# Substitutions in a minibinder against a Comamonas DUF4198 domain-containing protein

The target was a DUF4198 domain-containing protein from Comamonas.

Target sequence: MQADGKSLPIQTAINHIVVPKPFSDLRFSATGFDDGVLTYYQARYGRQDIQARNDLELVPIHPDGNTFRLIFKGRAVAASQVNIETGEGWRRSLTPSKDGTVSFTPSFPGLYVLEVSARVNDAVVAVGGKKYSDVRYTATLSFIVPQQEGR

Starting binder sequence: MRRYEFSFSHKDRRVEANAEVDENDILTIRRPSGEVLHTVSAKGLSNEEVVSIIGQVLINVIANE

All structures and outcomes described here were predicted by computation, and none was measured.

1. Phe8→Asp with Ile53→Leu left the binder about as likely to bind, by the model, and the starting design remained the incumbent. In the binder's first strand, Phe8 had rested against target Leu26 and Phe28, whereas Asp8 reached only Phe28. Binder Ser9 and His10 also lost their hydrogen bonds to the target backbone, and helix position 53 made no lasting contact in either form. The contacts did not explain why these losses were tolerated.

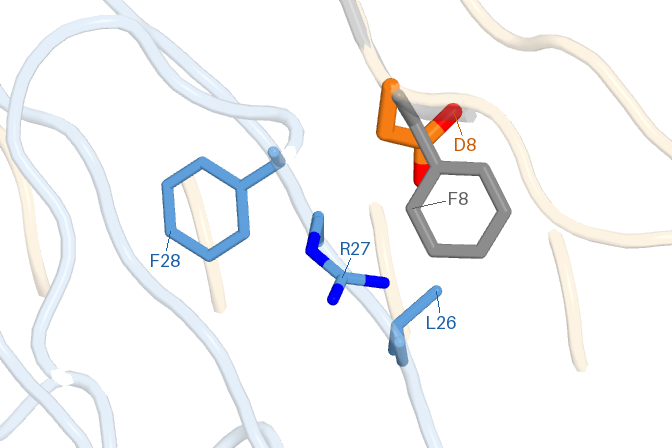
Binder Phe8→Asp, with the old side chain in gray, the new one in orange and target Leu26, Arg27 and Phe28 in blue. Dashes in these pictures mark polar contacts in a single prediction; the text follows the consensus of the predictions, so the two can differ.

2. Ile53→Thr alone made no appreciable difference to the predicted likelihood of binding and was not kept. Neither side chain engaged the target steadily, which probably explains why a smaller, more polar residue was tolerated.

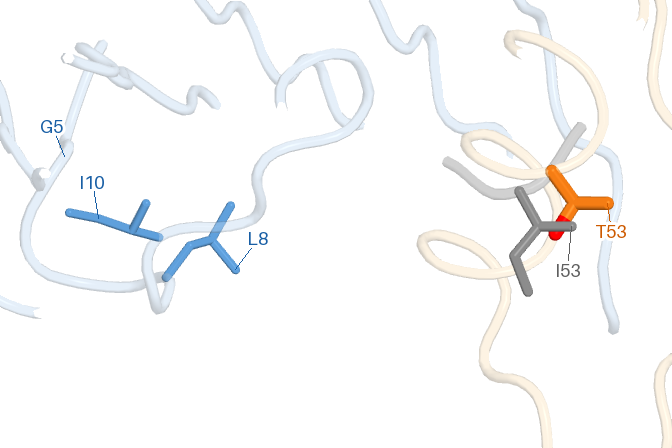
Binder Ile53→Thr with target Gly5, Leu8 and Ile10.

3. With Arg2→Met and Glu5→Ile, the modelled chance of binding was much the same, and the incumbent stood. Met2 still lay against target Asp34, while Ile5 preserved the backbone hydrogen bond to target Thr31 and the packing against Phe33, suggesting that neither original charge was essential. The binder shifted, bringing its Ala63 onto target Phe23. In exchange, binder Arg3 and Asn47 lost their hydrogen bonds to target Phe33 and Asp34, respectively, and binder His10 left target Leu26.

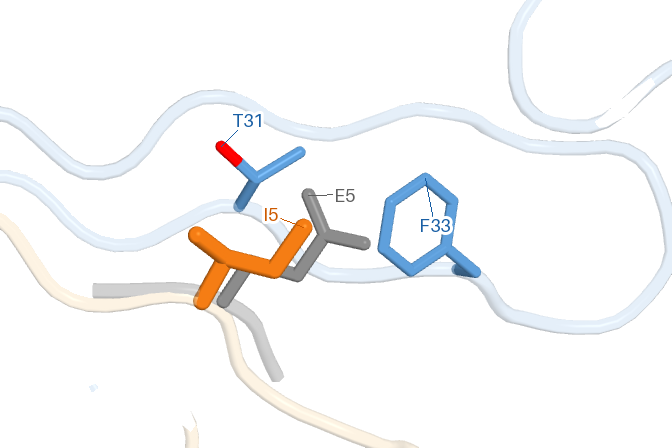
Binder Glu5→Ile with target Thr31 and Phe33.

4. Lys43→Asp and Glu49→Ser gave a design neither more nor less likely to bind, by the model, and were set aside. The first reversed a loop charge and the second removed a helix charge, both at positions without persistent target contact before or after.

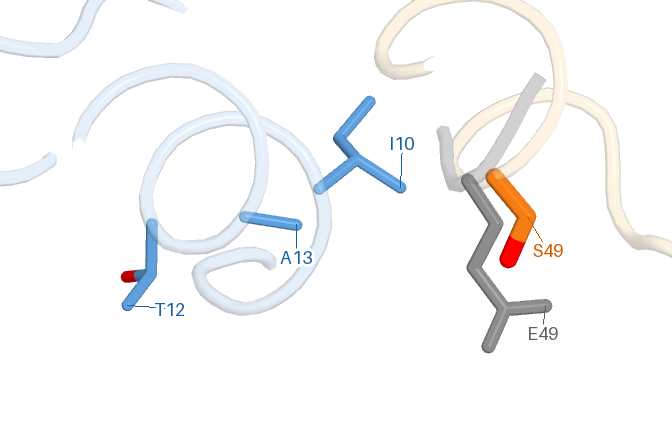
Binder Glu49→Ser with target Ile10, Thr12 and Ala13.

5. Val40→Lys with Ser52→Val made binding less likely in the model, so the incumbent was retained. Val40, in the binder's fourth strand, had no stable target contact, but Ser52 in the helix had hydrogen-bonded to the backbone of target Ile14. A valine side chain cannot form that bond. However, the variant could not be placed reliably on the target, leaving its contacts and the role of each substitution uncertain.

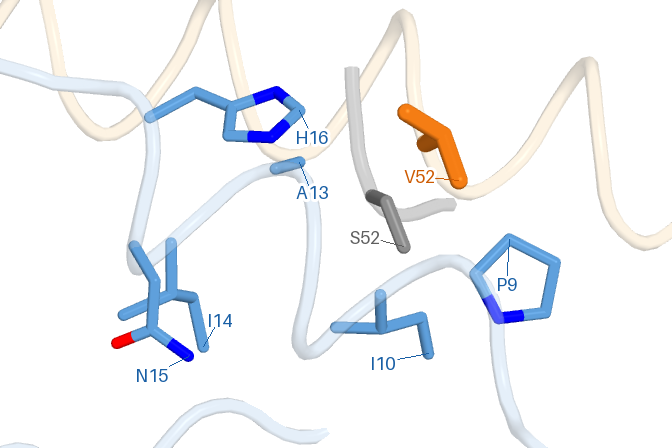
Binder Ser52→Val with target residues including Ile14, Asn15 and His16.

6. Phe8→Leu and Gly55→Arg made the design far more likely to bind, by the model, and it became the incumbent. Leu8 maintained the hydrophobic packing against target Leu26 and Phe28. In the binder helix, Gly55 had only grazed target Phe28, whereas Arg55 lay against it. The long side chain plausibly filled space beside that ring, and replacing glycine may also have steadied the helix, although neither substitution was tested alone.

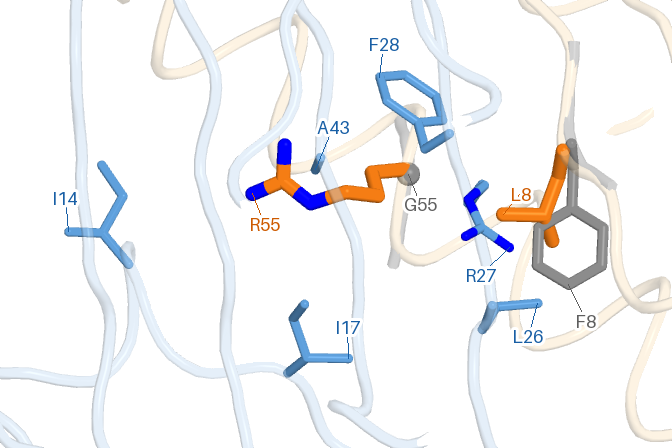
Binder Gly55→Arg and Phe8→Leu with target residues including Ile14, Ile17, Leu26 and Phe28.

7. Tyr4→Thr lowered the predicted likelihood of binding and was dropped. Tyr4 had covered target Gly32, but Thr4 merely brushed target Thr31. As the binder moved, its Arg3 lost both backbone pairing and packing with target Phe33, and its Val51 parted from target Tyr41, although its Glu48 reached target Ala13. Glycine leaves a strand's backbone exposed, and threonine was probably too small to cover it as an aromatic ring could.

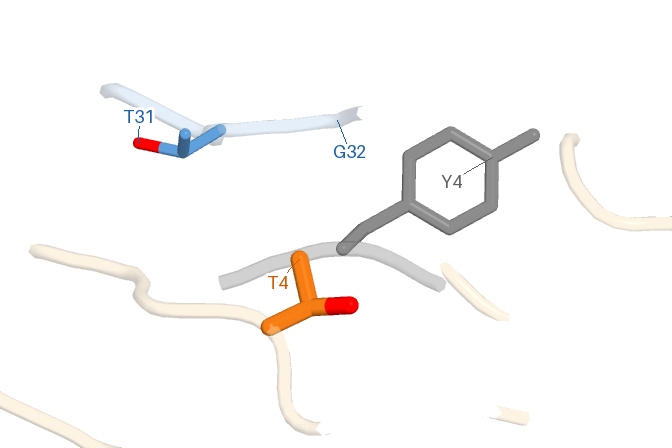
Binder Tyr4→Thr with target Thr31 and Gly32.

8. Ile62→Met raised the predicted likelihood of binding and was carried forward. Both residues, near the end of the binder helix, contacted target Phe23. Flexible, unbranched methionine may have fitted this loop better, but the contacts alone did not account for the gain.

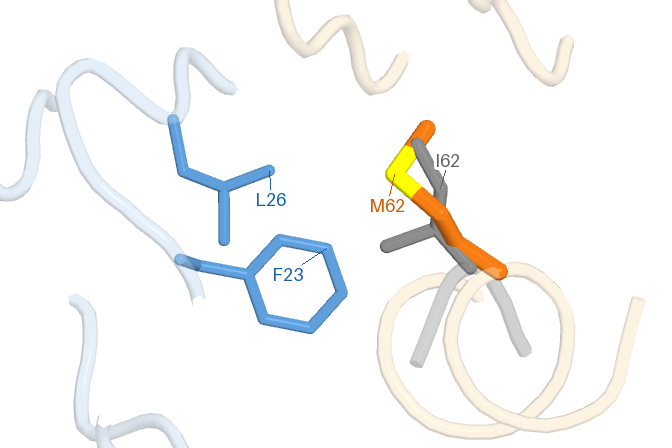
Binder Ile62→Met with target Phe23 and Leu26.

9. After Glu5→Asn and Glu48→Ile, the design was less likely to bind than the incumbent, by the model, and neither was kept. Asn5 held the backbone bond to target Thr31 but no longer packed against Phe33. Ile48 retained target Tyr41 and added contacts with Ile14 and Asn15. The shorter side chain at position 5, or the removal of two negative charges, may have outweighed the added packing.

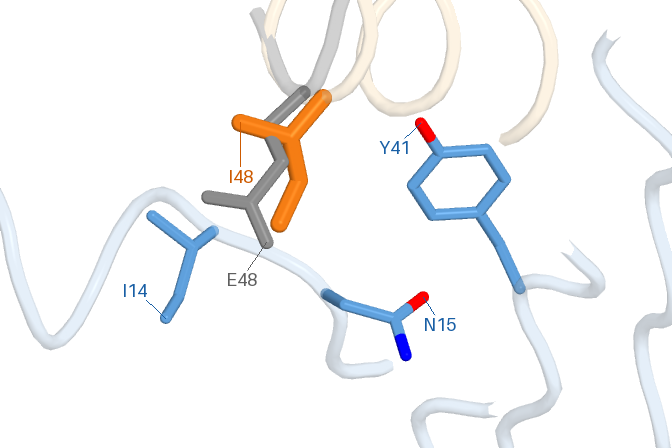
Binder Glu48→Ile with target Ile14, Asn15 and Tyr41.

10. Met1→Ala left the computed prospect of binding essentially unchanged, and the incumbent stayed. Either residue made only glancing contact with target Phe33, consistent with a minor role for the binder's N-terminal side chain.

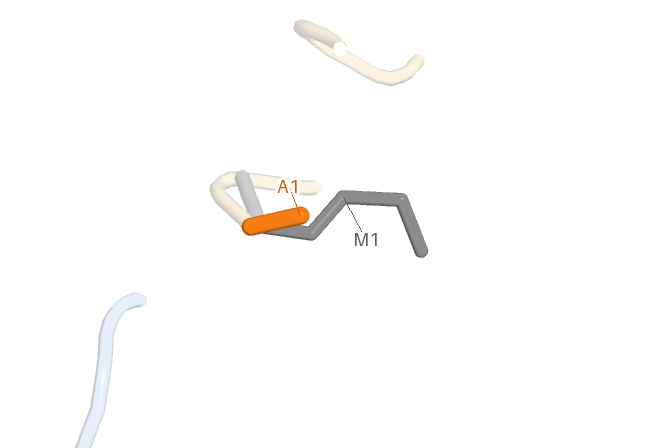
Close-up of binder Met1→Ala.

11. Arg3→Trp with Val51→Tyr produced a design far less likely to bind, by the model, and it was discarded. Trp3 still lay against target Phe33 but lacked the backbone hydrogen bond that Arg3 had made with it. Tyr51 kept target Tyr41 while exchanging Phe28 for Pro9, and binder Glu48 lost its own contact with Tyr41. Crowding beneath the helix and weaker strand pairing were both plausible causes.

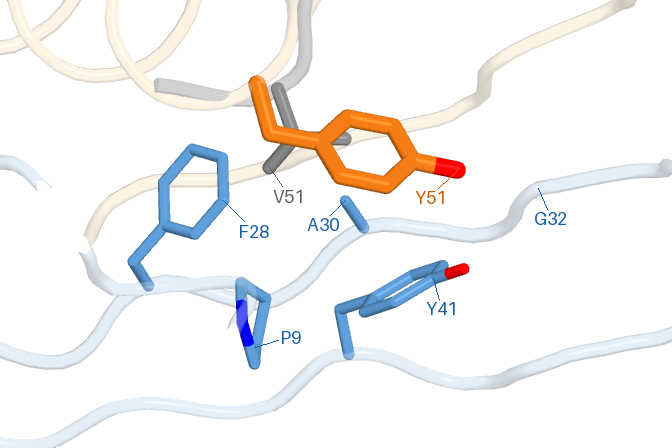
Binder Val51→Tyr with target residues including Pro9, Phe28 and Tyr41.

12. With Tyr4→Phe and Ala63→Leu, binding became more likely in the model, and both entered the incumbent. Phe4 covered target Gly32 as tyrosine had, so that contact did not require the hydroxyl. At the end of the helix, Ala63 had touched only target Phe23, whereas Leu63 also reached Pro20. Broader hydrophobic coverage of this loop may have helped, though its effect was not separated from that of Phe4.

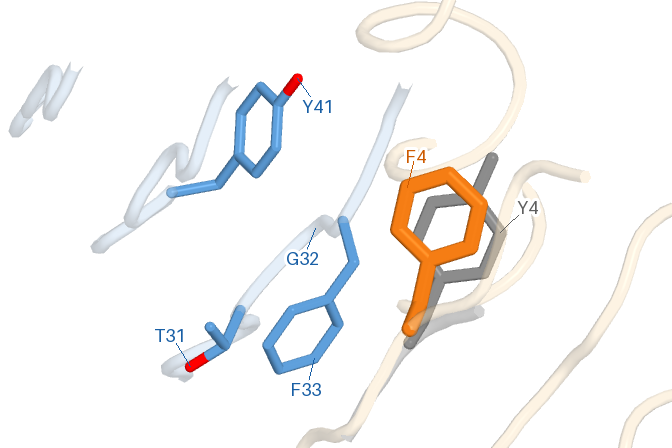
Binder Tyr4→Phe with target Thr31, Gly32, Phe33 and Tyr41.

13. Phe4→Tyr and His10→Asn reduced the modelled chance of binding and were not adopted. The ring at position 4 stayed on target Gly32. His10 had contacted target Phe23 and Leu26 and hydrogen-bonded to the backbone of Ser24, but Asn10 kept only Leu26. These losses offered a likely explanation, although a cost from the restored tyrosine hydroxyl could not be excluded.

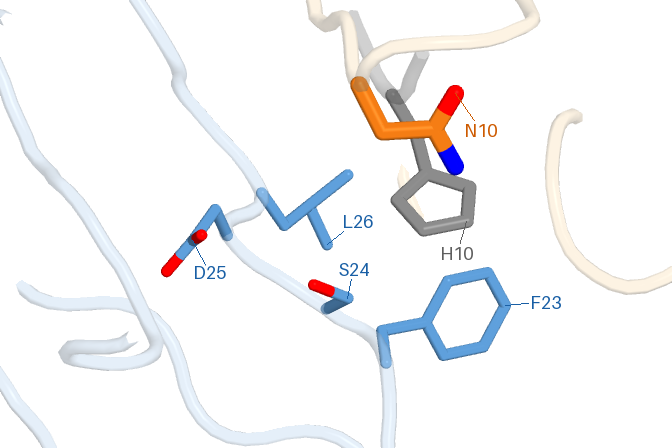
Binder His10→Asn with target Phe23, Ser24, Asp25 and Leu26.

14. The variant carrying Glu5→Arg and Phe6→Gln was about as likely to bind as the incumbent, by the model, and did not replace it. Arg5 preserved the backbone bond to target Thr31 and the contact with Phe33, while Gln6 lay on target Phe28 and Ala30 as Phe6 had. Glutamate, isoleucine and arginine at position 5 all reached Phe33 where asparagine did not, suggesting that aliphatic surface mattered more than charge for this contact.

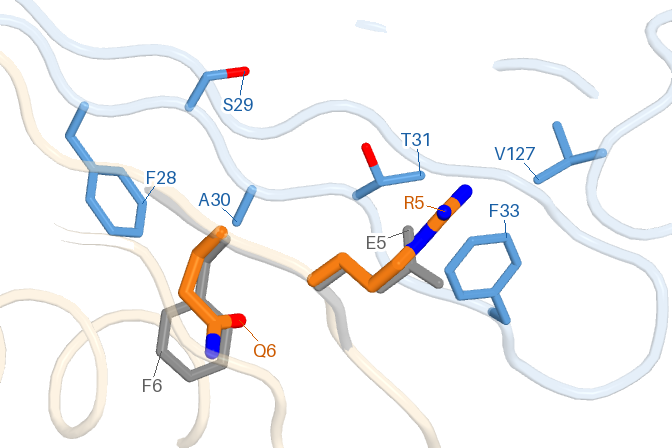
Binder Glu5→Arg and Phe6→Gln with target residues including Phe28, Ala30, Thr31 and Phe33.

15. Ser9→Lys with Val51→Trp made predicted binding far less likely, and the incumbent stood. Lys9 kept its backbone pairing with target Arg27 and added hydrogen bonds to target Asn54 and the backbone of Arg53. Trp51 contacted target Ile14 and Ala30 in addition to Phe28 and Tyr41. However, binder Arg2 and Asn47 lost target Asp34, and binder Arg3 lost its backbone bond to target Phe33. As in step 11, a bulky ring at position 51 may have pried apart neighbouring contacts, but neither step isolated that change.

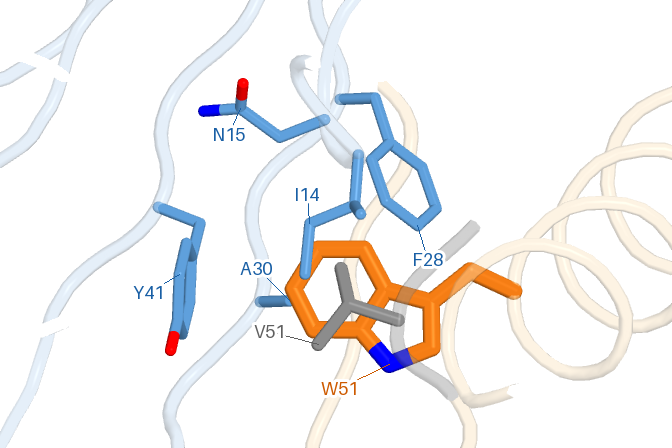
Binder Val51→Trp with target residues including Ile14, Phe28, Ala30 and Tyr41.

16. Arg55→Lys had little effect on the modelled likelihood of binding, and arginine was retained. In the incumbent, Arg55 packed against target Asn15, His16 and Phe28, and hydrogen-bonded to Asn15 and the backbones of Ile14 and His16. Lys55 preserved the packing without those bonds, suggesting that a long side chain, perhaps aided by its positive charge, mattered more than the hydrogen bonding.

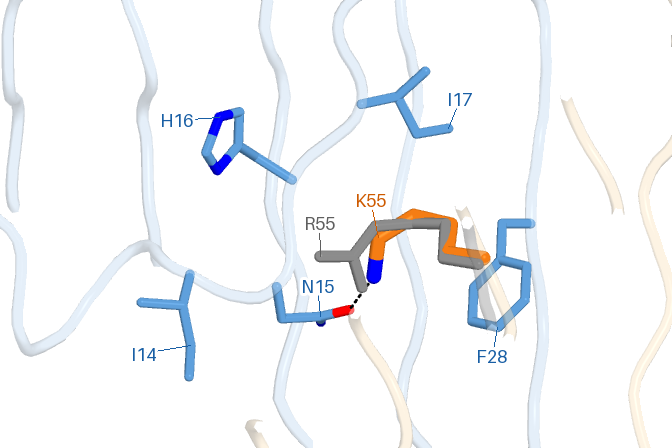
Binder Arg55→Lys with target Ile14, Asn15, His16, Ile17 and Phe28.

The best design was the incumbent from step 12, which carried Tyr4→Phe, Phe8→Leu, Gly55→Arg, Ile62→Met and Ala63→Leu. By the model, it was far more likely to bind than the starting design, and its interface was predicted with confidence.

Final binder sequence: MRRFEFSLSHKDRRVEANAEVDENDILTIRRPSGEVLHTVSAKGLSNEEVVSIIRQVLINVMLNE

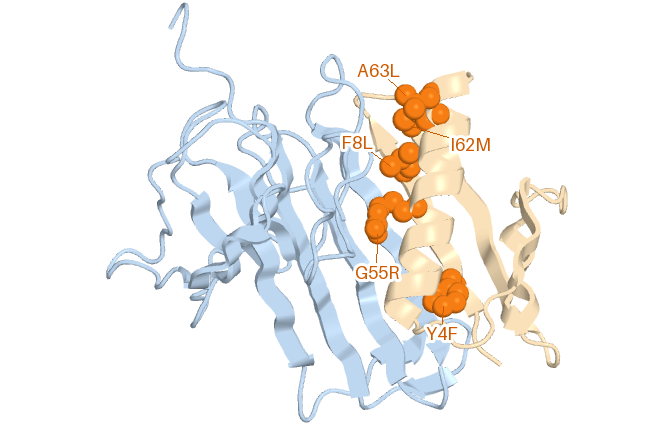
The final complex, with the target in pale blue, the binder in pale orange and side chains that differ from the start as orange spheres.

The predictions favored a binder strand whose residues 3, 5, 7 and 9 paired through the backbone with target Phe33, Thr31, Ser29 and Arg27, respectively. Along it, they favored an aromatic ring at position 4 over target Gly32, a side chain at 5 able to reach target Phe33, and histidine at 10 beside target Phe23, Ser24 and Leu26. Binder Phe6 and Leu8 covered the patch around target Phe28, although polar replacements at either position were tolerated in paired substitutions.

On the binder helix, the favored pattern was a compact valine at 51 against target Phe28 and Tyr41, a long arginine or lysine at 55 spanning target Asn15, His16 and Phe28, and leucine at 63 against target Pro20 and Phe23. Methionine was preferred to isoleucine at 62, although it was not among the final design's steady contacts. Binder Asn47, Glu48 and Ile59 added contacts with target Asp34, Tyr41 and Val19, respectively. The predictions argued against a small residue at position 4 and, less directly because the substitutions came in pairs, against bulky aromatics at 51, asparagine at 5 or 10, and valine at 52.